Target, a bacterial YhcG N-terminal domain-containing protein: MDKRFIDIIQLIKYSRINAIKVVNTELINLYWNIGEHISKKIELAEWGDSVVSELAKYIQQNEPDIKGFSDKNLWRMKQFYEIYKGFPNLSTLLREIG

Starting design, a 70-residue minibinder: SVKELARRVAEKFGVEVEISDEDNPNTIYIFKAPADRPISLVGNTLVAYDPDEGVTKLYSLDEVEELLRQ

The predicted pose of the binder on its target:
């Protein structure tokens, strides 16, 4: 590495690392919010057992380039929320970051 | 890959996980850990409750790789 440019190269690397951290935090926040929504709709009997599969199908049909919203992954989002809502600081941490 | 990272985490911590057939870096992996010590992988971020500190922690990929080397 050319020593004249070390400081600029480090600024570029730091910004890229920080951007990756922001994207990963937003993914967790999104999955938390979707999981919460699904959990509450089912708890309140507003959604039946098949609605999660219908949602997955709707996303695939209308937004085919969006990945990560299969039936199985949507159920995992619900499970993720239900597990971690009982433990301190995750929802507070996600709000402060986002 | 996130799938291979999930396998390494499961092996390191002696827990089971259902490996997804999806080739998707955004798959959630929820490990079959004791209920008072949940551990999950969301993308490349490990989400784990730390009972010694009483908080849920987020570990970046670099931090996960360091844990796996220990």

The site on the target was mostly helical. It included a hydrophobic surface formed by L27, I28, Y31, F80, Y84, L90 and L93, along with polar residues such as S70, N73 and R76. The starting binder covered it with four strands and nearby loops. Nothing was measured in the laboratory: all structures were computed, and each effect was judged from how a prediction model rated the interface.

## Round 1: P38M

P38M was expected to reduce affinity. The binder's loop proline had rested against target I83, Y84 and F87, whereas the methionine lay against target V23 and N24 in a different binding pose. The rigid proline may have helped hold the loop against the aromatic patch.

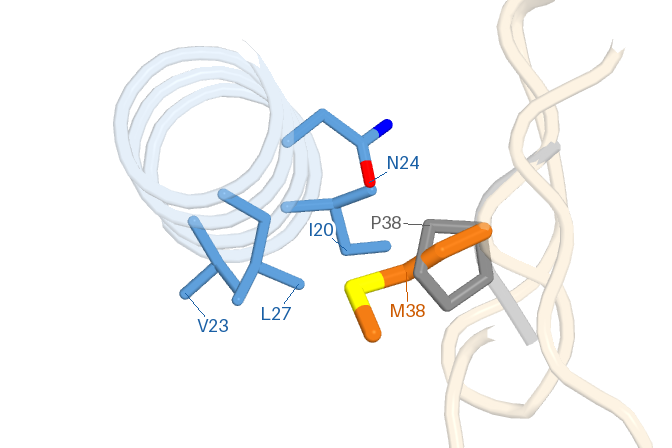
P38M near target I20, V23, N24 and L27, with the old binder laid onto the new pose; in close-ups the old side chain is gray, the new one orange and target residues blue. These views use one predicted model apiece and draw its polar contacts as dashes; some don't hold up in repeat predictions, and the text doesn't count them.

## Round 2: N24Y

With N24Y, predicted affinity stayed about the same. The binder's asparagine had only grazed the target loop at K67 and G68, and the larger tyrosine settled against both. Binder N26 gained a hydrogen bond to target Y31 but lost a backbone hydrogen bond with target N73, so gain and loss may have cancelled. The starting design remained the current lead.

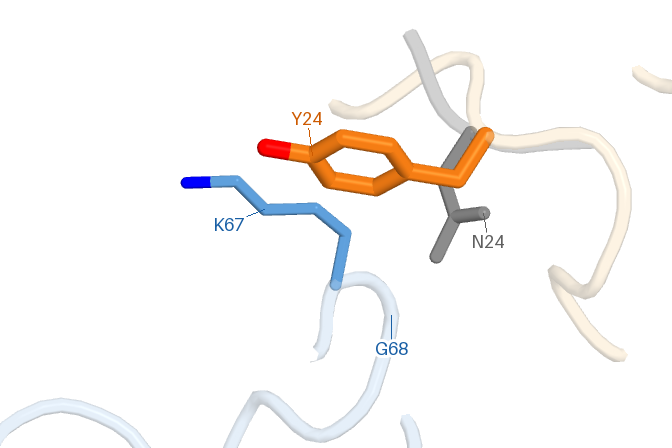
N24Y beside target K67 and G68.

## Round 3: E18L

E18L was predicted to be very harmful, and the model could no longer place the binder reliably. The change removed a negative charge from a binder loop, but the glutamate had made no consistent target contact, so the contacts did not explain the result.

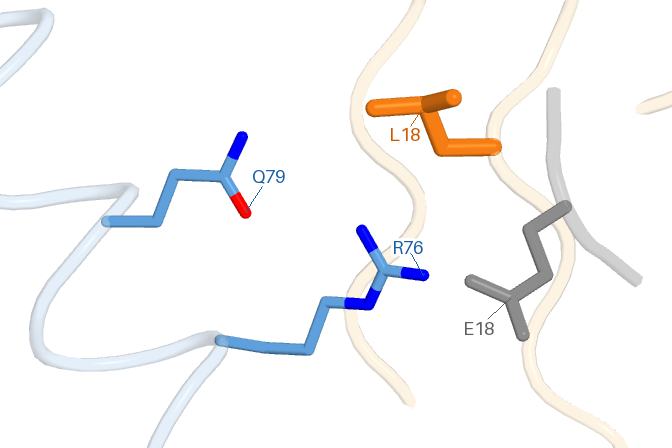
E18L with target R76 and Q79.

## Round 4: I39F

I39F, in the binder's second strand, was predicted to be harmless but no better. Both residues formed a backbone hydrogen bond with target Y84, and the aromatic ring added no contact.

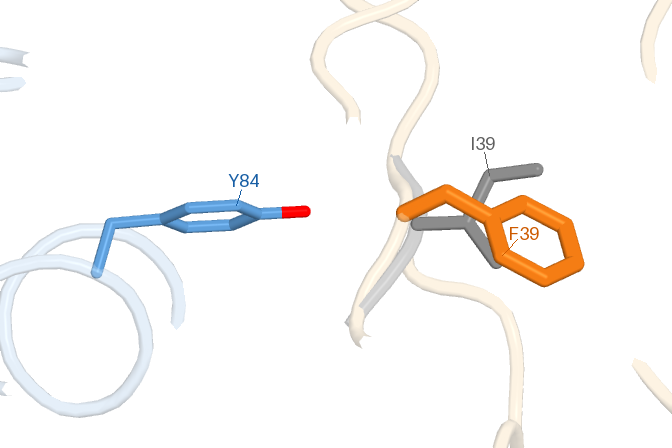
I39F with target Y84.

## Round 5: V55I

V55I made no appreciable difference to predicted affinity. In the binder's fourth strand, valine and the slightly longer isoleucine both merely brushed target P88 and N89.

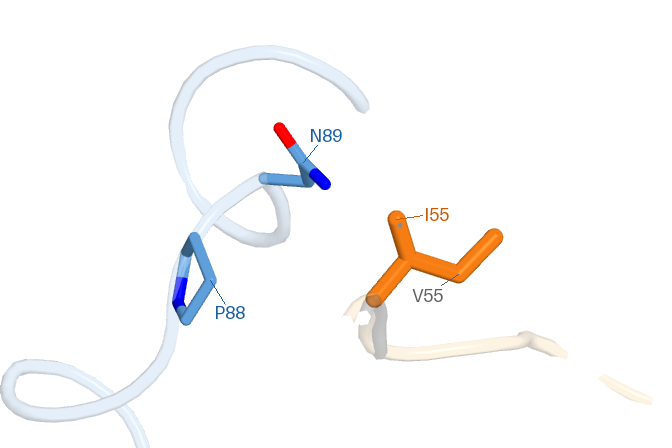
V55I with target P88 and N89.

## Round 6: S40T

By the model, S40T was about as likely to bind as the current lead, although in another pose. The serine, in the binder's second strand, had contacted target F80 and hydrogen-bonded to Y84. The threonine instead hydrogen-bonded to target N24 and touched target I28, so the similar outcome did not show that it fitted the serine's site.

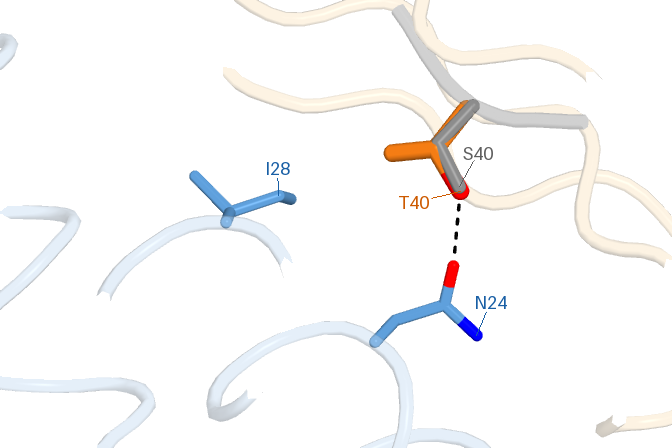
S40T with target N24 and I28, the old binder laid onto the new pose.

## Round 7: T56I

T56I was expected to enhance affinity, and it became the current lead. The threonine, in the binder's fourth strand, had touched target Y84 and L90 and hydrogen-bonded to the backbone of P88. The isoleucine lay against target Y84 and F87 and made a backbone hydrogen bond with N89, while binder Y49 lost contact with P88. A fully nonpolar side chain probably suited these aromatic rings well enough to outweigh the lost bonds.

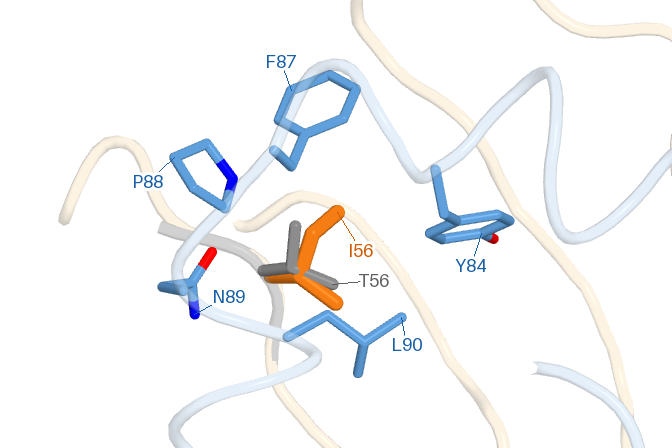
T56I among target Y84, F87, P88, N89 and L90.

## Round 8: N24S

Predicted affinity was essentially unchanged by N24S. Like the asparagine, the small polar serine in this binder loop had only marginal contact with target K67 and G68.

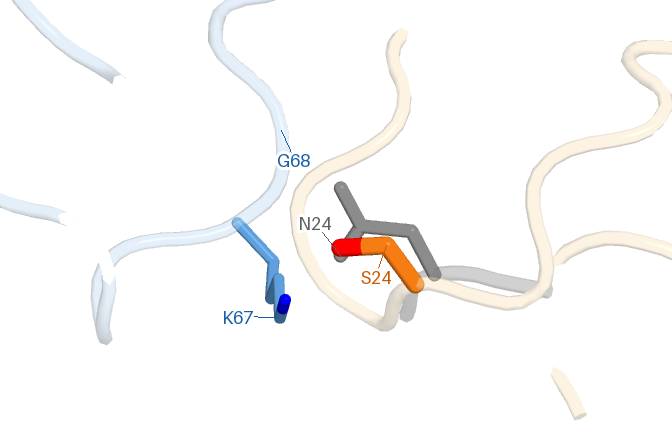
N24S beside target K67 and G68.

## Round 9: I28E+V55A+L58F

I28E+V55A+L58F was far less likely to bind, by the model, which found no dependable arrangement for the complex. In the current lead, binder I28 had contacted target Y31 and R76, V55 had touched target N89, and L58 had met target I28 and L93. Burying a charge against Y31 was a plausible cause, but the effects of the three changes could not be separated.

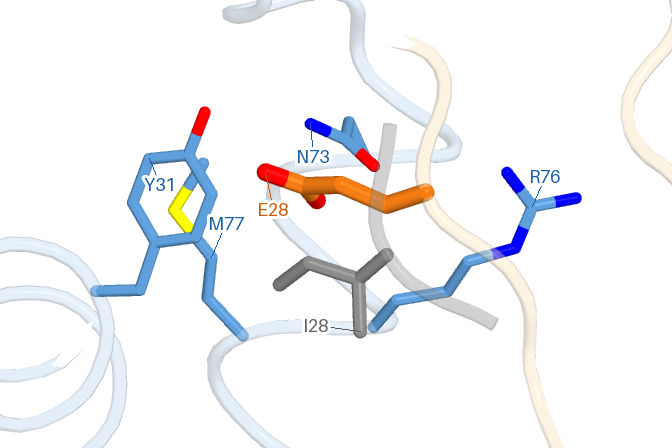
I28E with target Y31, N73, R76 and M77, the variant laid onto the earlier design's pose.

## Round 10: V47R

Predicted affinity decreased sharply with V47R, and the binder's placement became uncertain. The valine, in the binder's third strand, had nestled among target I28, F80, Y84 and L90. This hydrophobic cluster probably offered neither room for arginine nor a partner for its charge.

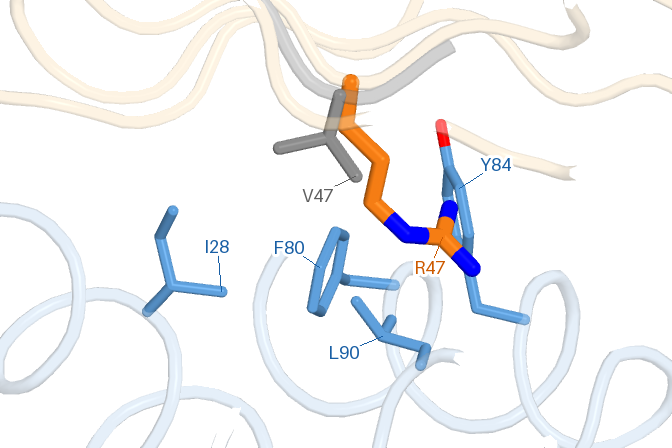
V47R with target I28, F80, Y84 and L90, the variant laid onto the earlier design's pose.

## Round 11: N24Y

N24Y, now made alongside T56I, was predicted to be helpful and joined the current lead. The tyrosine again turned a glancing contact with target K67 and G68 into a firm one. Binder N26 gained hydrogen bonds to target Y31 and the backbone of K67, this time with no accompanying loss. That better balance may explain the difference from round 2.

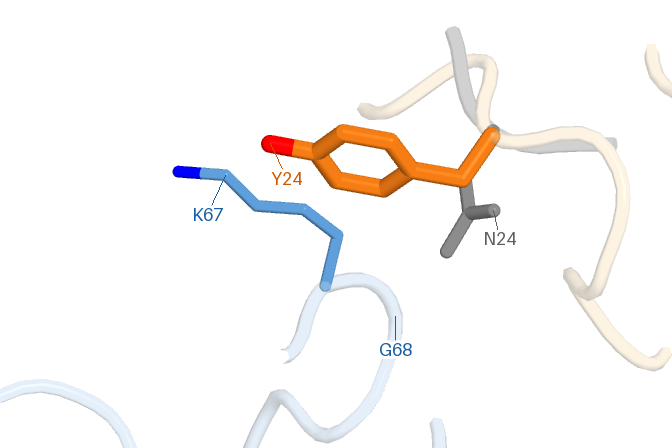
N24Y against target K67 and G68.

## Round 12: I30L+A35P+V55K

Together, I30L+A35P+V55K were expected to reduce affinity. Binder L30 kept the isoleucine's contacts with target R76, Q79 and F80, and K55 still touched target N89. Binder A35 had skimmed target I83 and F87, and the proline skimmed only F87. Elsewhere, a salt bridge that binder E18 made with target K72 in the current lead disappeared. This may have contributed, but no single change could be blamed.

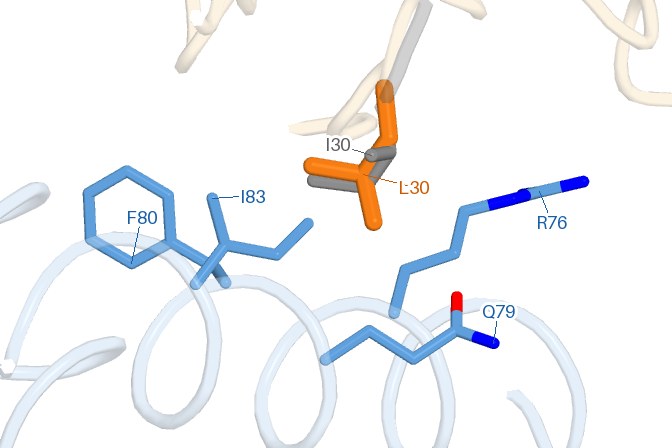
I30L with target R76, Q79, F80 and I83.

## Round 13: N26Q+P38W+Y49N

N26Q+P38W+Y49N was predicted to be severely harmful and yielded no trustworthy pose. Binder N26 had hydrogen-bonded to target Y31 and K67, P38 had covered target I83, Y84 and F87, and Y49 had leaned on F87. Lengthening the asparagine, replacing the proline with a bulky residue or removing the tyrosine ring could each have disturbed the fit.

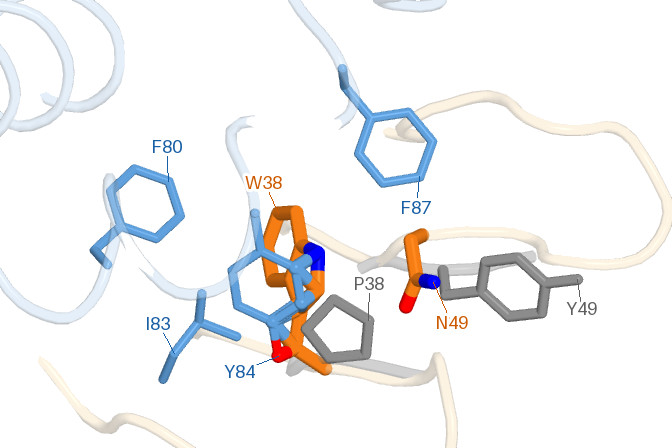
P38W and Y49N with target F80, I83, Y84 and F87.

## Round 14: V55K

On its own, V55K was predicted to be harmless, without any gain. The binder's lysine touched target N89 as the valine had. The decline in round 12 therefore more likely came from I30L, A35P or the combination of changes.

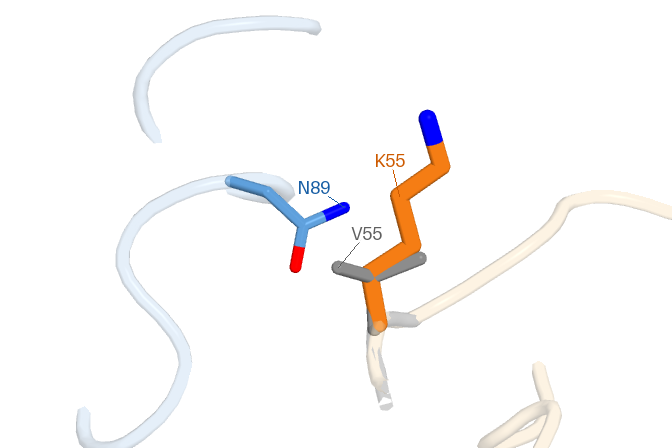
V55K beside target N89.

## Round 15: E18D+N44R+L58F

Predicted affinity increased with E18D+N44R+L58F, and all three changes entered the current lead. Binder F58 kept the leucine's contacts with target V23, I28 and L93 and also reached T25, L90 and L94. Binder D18 retained the salt bridge to target K72 and added one to R76. Binder R44 only grazed target A19 and I20, where the asparagine had made no lasting contact.

Binder S20 and Y29 also engaged target R76, while binder I28 lost its backbone hydrogen bond with target N73. Fuller hydrophobic packing and better charge pairing were both plausible sources of the gain, but neither was isolated. The result also made L58F a less likely cause of the decline in round 9.

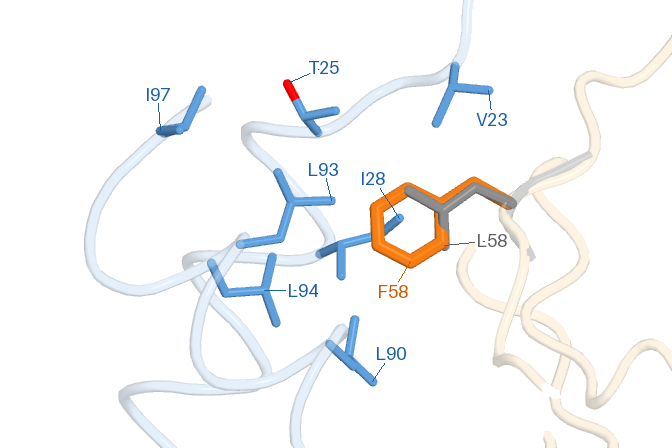
L58F among target V23, T25, I28, L90, L93, L94 and I97.

## Round 16: N26I+I39V+S60L

N26I+I39V+S60L was expected to reduce affinity greatly. Binder I26 kept its contact with target L27 and its backbone hydrogen bond with Y31, but lacked the asparagine's side-chain bonds to Y31 and K67. Binder V39 remained at the fringe of target Y84, and L60 added target N24 to the serine's contact with K21.

Binder D18 lost its salt bridge to target R76, binder I28 lost target M77, and the hydrogen bond from binder T45 to target N24 shifted off that residue's backbone. Removing the amide at position 26 was a reasonable suspect, though it was not tested alone.

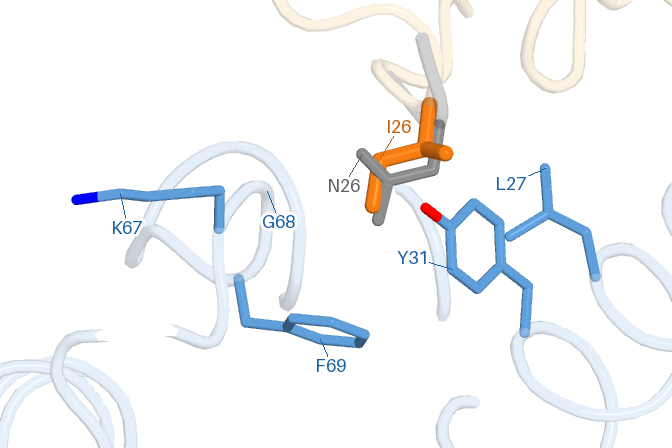
N26I with target L27, Y31, K67, G68 and F69.

## Round 17: I39W

I39W made the binder less likely to bind, by the model. Tryptophan, like isoleucine, hardly reached target Y84. Binder I28 regained its backbone bond with target N73 but lost M77, D18 lost its salt bridge to target K72, and V55 lost target N89. Phenylalanine had been tolerated here in the starting design, so the still larger ring may have shifted the binder indirectly.

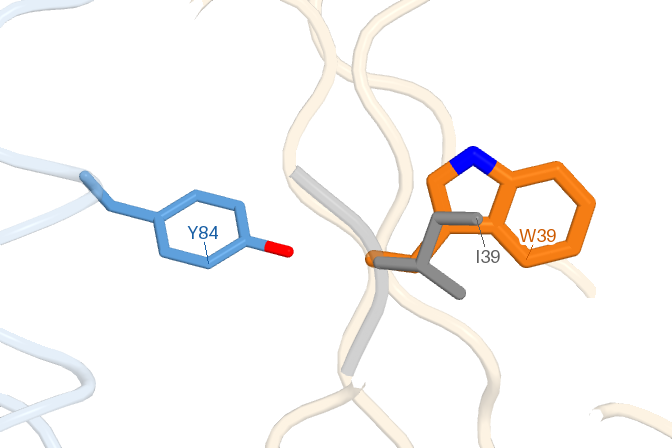
I39W with target Y84.

## Round 18: G43E

G43E caused a large decrease in predicted affinity and left the model unsure where the binder sat. The glycine, in the loop between the binder's second and third strands, had made only slight contact with target L27. Glutamate may have strained a turn that needed glycine, or brought a charge too close to that leucine.

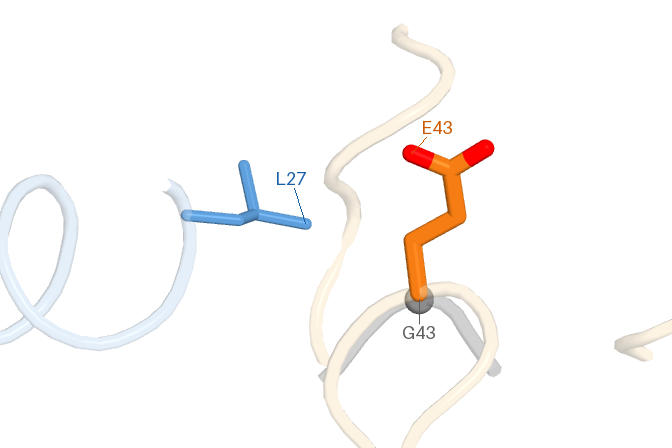
G43E with target L27, the variant laid onto the earlier design's pose.

## Final design and what the target favored

The best design came from round 15 and carried E18D+N24Y+N44R+T56I+L58F. By the model, it was far more likely to bind than the starting design, and its interface was predicted with confidence.

Final sequence: SVKELARRVAEKFGVEVDISDEDYPNTIYIFKAPADRPISLVGRTLVAYDPDEGVIKFYSLDEVEELLRQ

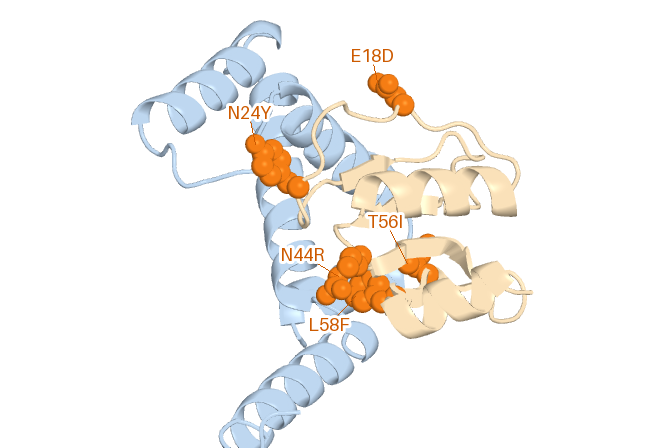
The whole final complex, with the target in pale blue, the binder in pale orange and side chains that differ from the start as orange spheres.

The predictions favored a hydrophobic centre. Binder I28, I30, V42 and V47 covered the surface around target Y31 and F80, while binder P38, Y49 and I56 met the patch at target Y84 and F87, with S40 hydrogen-bonding to Y84. Isoleucine was preferred to threonine at binder position 56. A large aromatic at 58 filled the area around target L90, L93 and L94, although its benefit was seen only in combination.

At the edge, the predictions favored an acidic residue at binder position 18 facing target K72 and R76, a tyrosine at 24 against target K67 and G68 once I56 was present, and an asparagine at 26 to hydrogen-bond with target Y31 and K67. Binder position 55 tolerated both isoleucine and lysine.

The predictions argued against a charge at binder position 47 and possibly 28, leucine at 18, tryptophan at 39, and replacing P38 or G43. Even residues with little direct contact, such as I39 and G43, could not be assumed free to change.